User: How does this 93-residue minibinder sit on its target, a chemotaxis phosphatase CheX-like domain-containing protein from Bacillaceae?

Starting design: MSERERELRRAYDNGLRRFERVLGPGTEELRRVRAVIEDSLRAVRAGDEPLLDIYEDAADRVYRILGRNYNHFEIAIVRLYALRMIFIERASR

Target: MTTTTTANQQSKVITHLLNGTNTTMKSIIPVAQNVSKPQLLTEPPIVEYGVLIGITGDIKGKIMLSGDPAVFSGIGGVMFGMAVEGEMLVSFSGELGNMLAGGIATIIVNEGLTTDITAPTVLQGSTKISGYKKAIQLTAGFENLGELDVMFLLDS

Co-folded model of the target and the binder:
Amino acid sequence: MTTTTTANQQSKVITHLLNGTNTTMKSIIPVAQNVSKPQLLTEPPIVEYGVLIGITGDIKGKIMLSGDPAVFSGIGGVMFGMAVEGEMLVSFSGELGNMLAGGIATIIVNEGLTTDITAPTVLQGSTKISGYKKAIQLTAGFENLGELDVMFLLDS
Amino acid sequence: MSERERELRRAYDNGLRRFERVLGPGTEELRRVRAVIEDSLRAVRAGDEPLLDIYEDAADRVYRILGRNYNHFEIAIVRLYALRMIFIERASR
């Protein structure tokens, strides 16, 4: 039965997304951090600032990295050793999203699945996100910097 | 050389070591990426182009160099540190 096979495949995919996120963020952001348990979102998320990346192939949907611009700036400051502000903050935020999505994609490909990611879109201003079947959220807390949310907006 | 200049030089050198860690010492890809970065830094110093245009060109060139043999994560790391080096160069002026 294809429904049962799809459910087992989806559970594996979600596990890879969660493990990939934790692994990738620890590898790229040199700050003590905690990652929450996953939550299934029951309401459309509203994002004030975030990076949206499409994911295609065996996993279809979007990955969203969102939070206060000050948290992105703080992470950038630690990684760059200098202030990250203004237009450079938007470029940095996009590349940080690329690194996260790219790391997740690498883990998925290493598990034998086919996947690719699209160019990032940085969202500024209050944006309500729709057009998905399931949304799963993690929250990563970064010592002395604040929190970022990672959302998987899945088409199936 | 001032203490500030020495600190910026160390940060710059640490960035270059990150490229080497990702791409491997002695690879053709590392050589070509370093050439892209040097071209970009010259453009920043020349002052004739908007900084974001310089970065976008560098990012595109990095993708063309690495896209066949490197995954999205590796490419994103290199592009991020290219952005950092361009930003450091502008800030030091």

Advisor: Mainly through helix 4. Binder Phe73, Leu80 and Leu83 cover a largely hydrophobic surface that includes target Ile28, Phe80, Phe92 and Met99, while binder Tyr55, from helix 3, and Arg79 engage target Glu95. All structures and binding outcomes here are computed, not measured.

User: What does the mutation I77E do?

Advisor: Ile77, on helix 4, rests against target Met99. With glutamate, predicted binding is far stronger, and this variant becomes the running best. Glu77 touches the same methionine, so the contacts don't explain the gain.

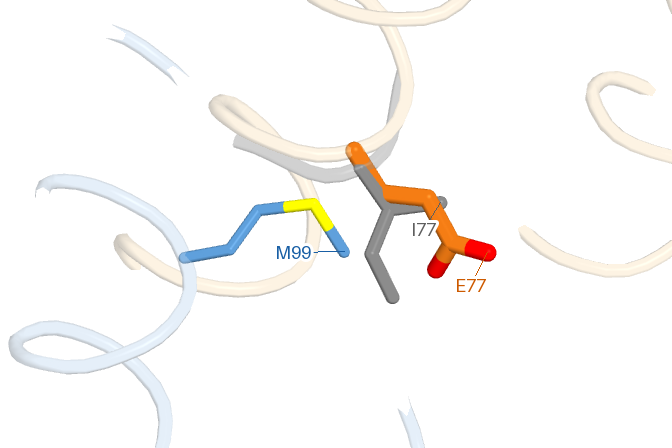
I77E beside target Met99, with the old side chain gray, the new one orange and target residues blue. Throughout, dashed lines are the polar contacts of just the one model drawn; the discussion ignores those that don't recur across predictions.

User: And L83Y?

Advisor: In the running best, Leu83 meets target Phe80, Ser91 and Phe92. The variant is predicted to bind far worse. Tyrosine adds contact with target Met88, including a backbone hydrogen bond, but binder Leu52, Tyr55 and Arg79 lose packing. The larger ring probably disturbs the surrounding fit.

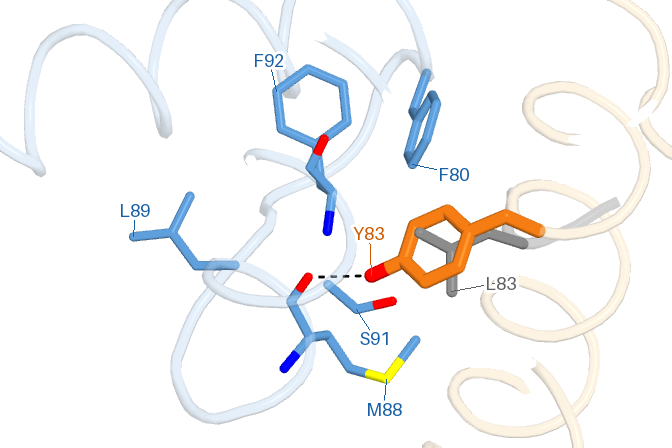
L83Y with target Phe80, Met88, Ser91 and Phe92.

User: What about R79M/L80A?

Advisor: Arg79 forms a salt bridge with target Glu95, and Leu80 nestles among target Phe80, Phe92, Glu95 and Met99. The pair is far less likely to bind, by the model, and has no reliable placement. Losing the charge pair, the hydrophobic bulk or both could be responsible.

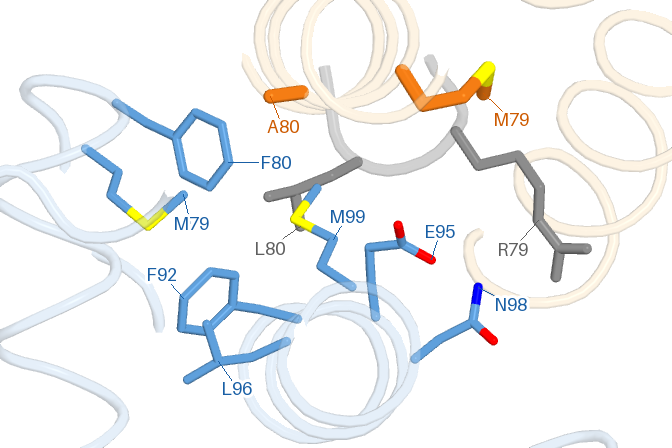
R79M/L80A with target Phe80, Phe92, Glu95 and Met99.

User: How does R84L fare?

Advisor: Arg84, on helix 4, lies against target Phe80 and hydrogen-bonds to its backbone. Predicted binding is weaker. Leucine still touches that residue, though binder Leu83 no longer does. Its side chain cannot make the hydrogen bond, which likely contributes to the loss.

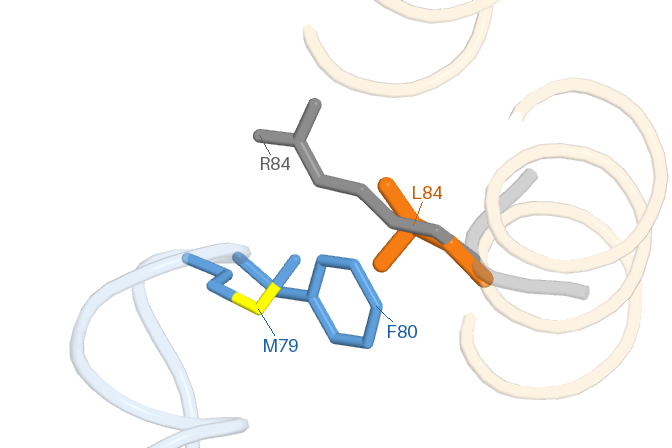
R84L beside target Met79 and Phe80.

User: What happens with A76S?

Advisor: Ala76, on helix 4, sits against target Asn98 and Met99. The variant is predicted to bind worse. Serine keeps both contacts and hydrogen-bonds to the asparagine, but that may not repay the cost of stripping water from its hydroxyl.

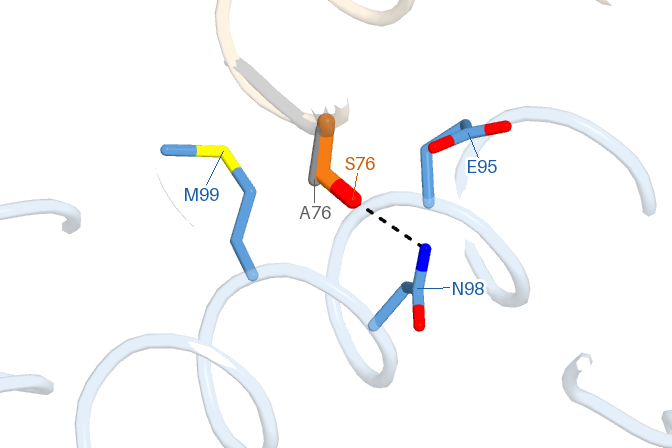
A76S with target Glu95, Asn98 and Met99.

User: And I88A?

Advisor: Ile88, late in helix 4, only grazes target Met82. Alanine is predicted to bind better and joins Glu77 in the running best. Ala88 settles against the methionine, while binder Phe87 trades target Met82 for Glu87. A smaller side chain may let this end seat more comfortably.

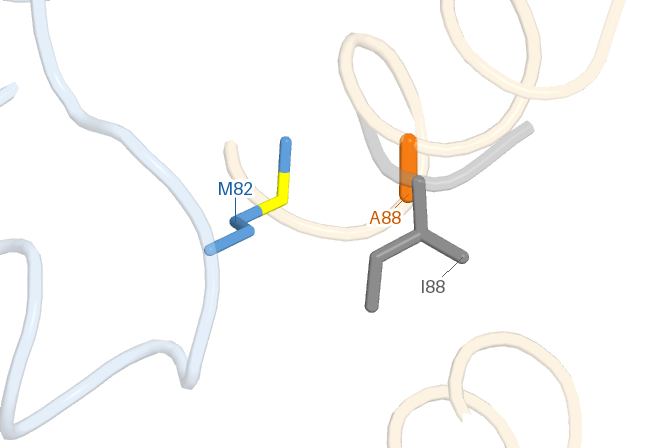
I88A beside target Met82.

User: What does L80H/A88V do?

Advisor: Leu80 occupies the patch around target Phe80, Phe92 and Met99, and Ala88 touches target Met82. Predicted binding is far weaker, and no dependable bound arrangement emerges. Burying a polar histidine is a plausible cause, but this variant cannot separate the mutations.

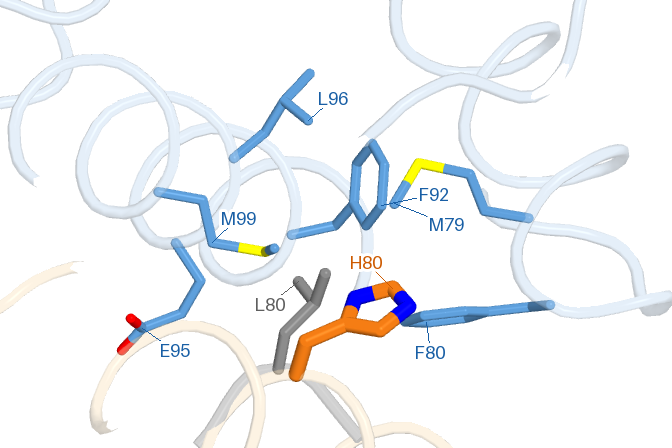
L80H laid onto the earlier design's pose, with target Phe80, Phe92 and Met99.

User: How about Y55H/A76L?

Advisor: Tyr55 touches target Ser91 and hydrogen-bonds to Glu95, while Ala76 meets target Asn98 and Met99. By the model, this variant is far less likely to bind. His55 keeps the hydrogen bond, but Leu76 touches only the methionine and the binder shifts. Binder Leu51 and Leu52 find new contacts, while His72 loses its bond to target Asp116 and Phe73 leaves target Met99. Crowding by leucine could explain this, though histidine may contribute.

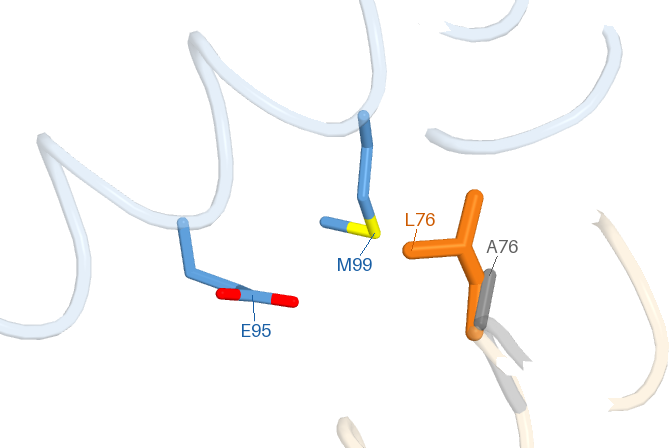
A76L with target Glu95 and Met99, the old binder laid onto the new pose.

User: And L83A?

Advisor: Leu83 now contacts target Phe80, Met88, Ser91 and Phe92. The variant is predicted to bind far worse. Alanine makes no lasting contact with the target. Taken with the tyrosine result, this suggests a site suited to a medium-sized hydrophobic side chain.

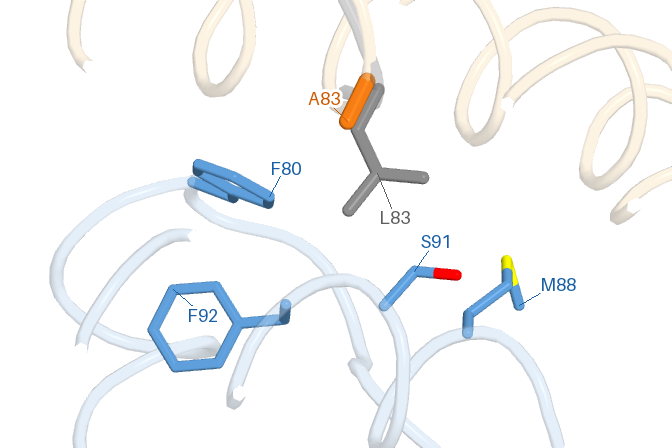
L83A with target Phe80, Met88, Ser91 and Phe92.

User: What comes of H72F?

Advisor: His72, early in helix 4, hydrogen-bonds to target Asp116 and leans on Ile117. Predicted binding weakens. Phenylalanine preserves the isoleucine contact but has no ring nitrogen to bond with the aspartate, the likely reason.

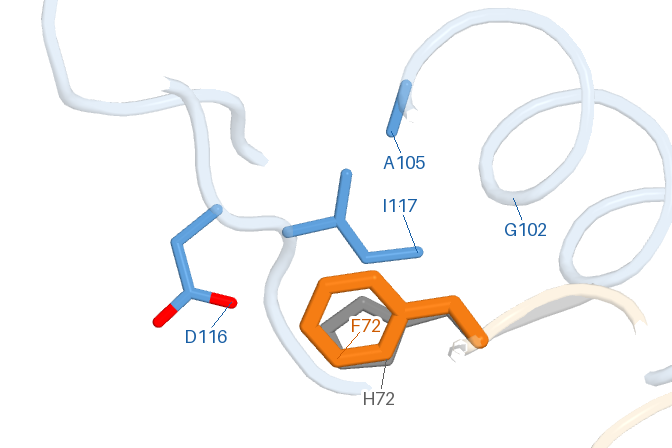
H72F beside target Asp116 and Ile117.

User: What about A11I/S92F?

Advisor: Neither Ala11, on helix 1, nor Ser92, at the end of helix 4, touches the target consistently. The pair is predicted to bind better, and both mutations enter the running best. Binder Phe92 rests on target Met82, which Ile11 just brushes. Extra hydrophobic cover may help, but neither mutation can take the credit alone.

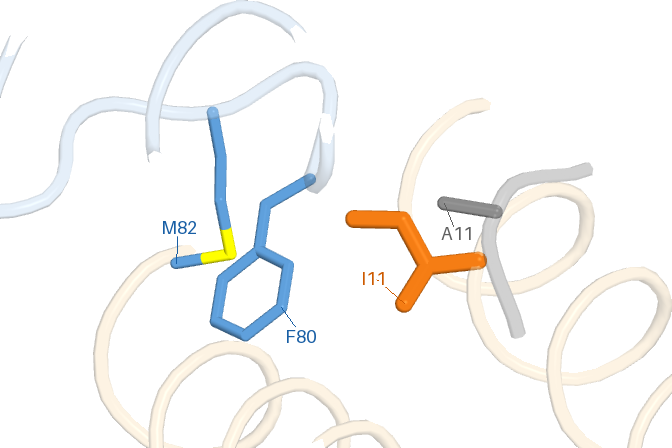
A11I with target Phe80 and Met82.

User: And L80H by itself?

Advisor: Leu80 still contacts target Phe80, Phe92, Glu95 and Met99. The variant is far less likely to bind, by the model, and its position on the target is uncertain. Histidine alone is therefore enough to do the damage, probably because its polar ring suits this greasy patch poorly.

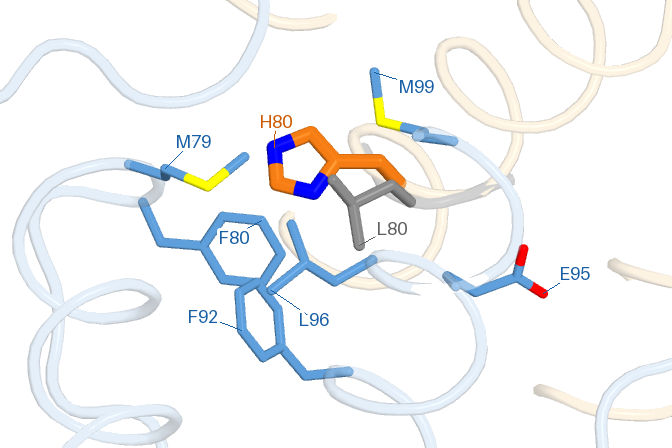
L80H laid onto the earlier design's pose, among target Phe80, Phe92, Glu95 and Met99.

User: How does A76Y/A88Y fare?

Advisor: Ala76 adjoins target Asn98 and Met99, and Ala88 adjoins target Met82. Predicted binding is far weaker. The tyrosines keep those contacts, with Tyr76 also reaching target Ile117 and Tyr88 reaching target Phe80 and hydrogen-bonding to the Met82 backbone. However, binder Leu83 loses target Met88. Either ring may be too bulky for a close fit.

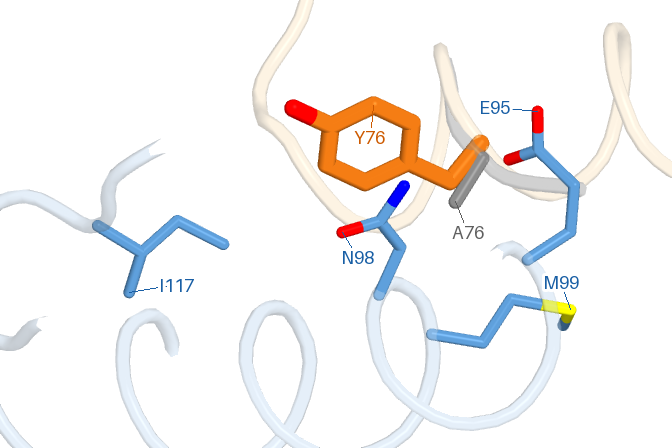
A76Y with target Asn98, Met99 and Ile117.

User: What does F92L do?

Advisor: Binder Phe92 lies on target Met82. Predicted binding is about the same, so the running best keeps phenylalanine. Leucine has no persistent target contact, suggesting that the ring's contact is dispensable.

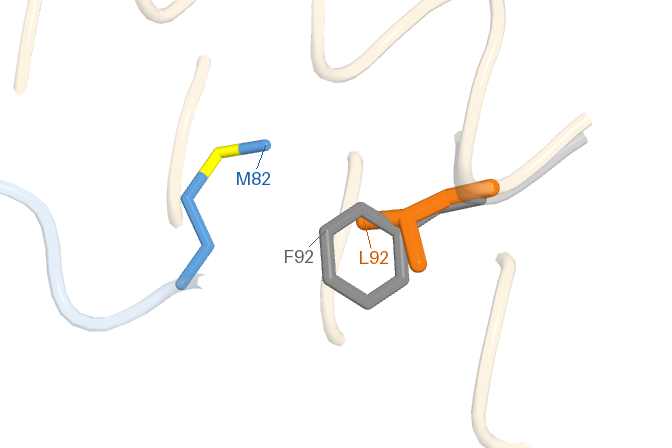
F92L beside target Met82.

User: And N71T?

Advisor: Asn71, in the loop before helix 4, hydrogen-bonds to target Thr106. The variant is about as likely to bind, by the model, and asparagine stays. Threonine only skims that residue, so the bond probably adds little.

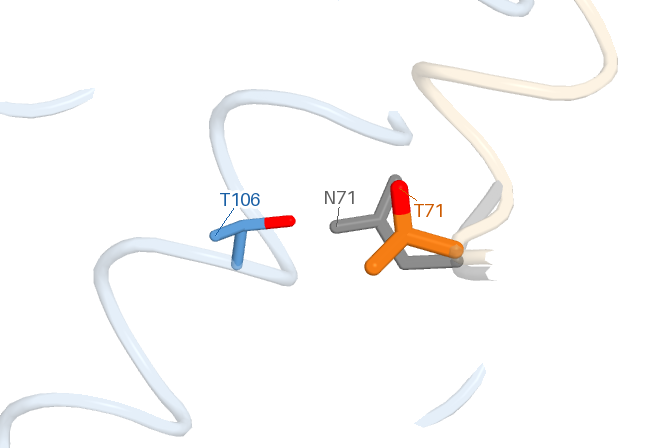
N71T beside target Thr106.

User: What about Y55F?

Advisor: Tyr55 contacts target Ser91 and hydrogen-bonds to Glu95. Predicted binding is essentially unchanged, and tyrosine is retained. Phenylalanine lies against both residues without that bond, so the hydroxyl appears optional.

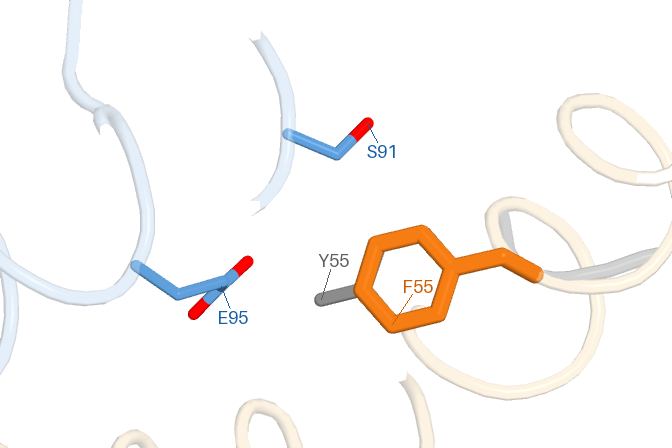
Y55F with target Ser91 and Glu95.

User: Which design is best overall?

Advisor: The one carrying A11I/I77E/I88A/S92F. It is predicted to bind far better than the start, with a confidently modelled interface.

Its sequence: MSERERELRRIYDNGLRRFERVLGPGTEELRRVRAVIEDSLRAVRAGDEPLLDIYEDAADRVYRILGRNYNHFEIAEVRLYALRMIFAERAFR

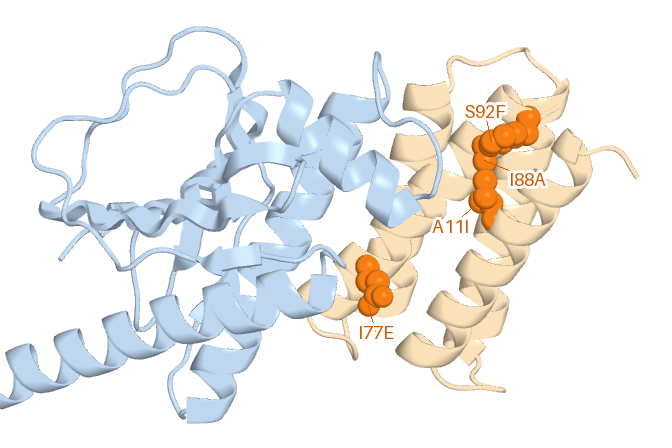
The final complex, with the target pale blue, the binder pale orange and side chains that differ from the start as orange spheres.

User: What does this target want from a binder?

Advisor: The predictions favor a hydrophobic face on helix 4, with leucines at binder positions 80 and 83 against target Phe80 and Phe92. Binder Phe73 extends that face and Arg79 pairs with target Glu95, though neither is tested alone. On the flanks, the predictions favor hydrogen bonds from His72 to target Asp116 and from Arg84 to the backbone of target Phe80.

They also favor small alanines at binder positions 76 and 88, glutamate at 77, and Ile11 together with phenylalanine or leucine at 92. Positions 55 and 71 tolerate the conservative swaps tried. They argue against histidine at 80, a much smaller or larger residue at 83, serine at 76 and, less certainly, bulk at 76 or 88, even when it adds contacts.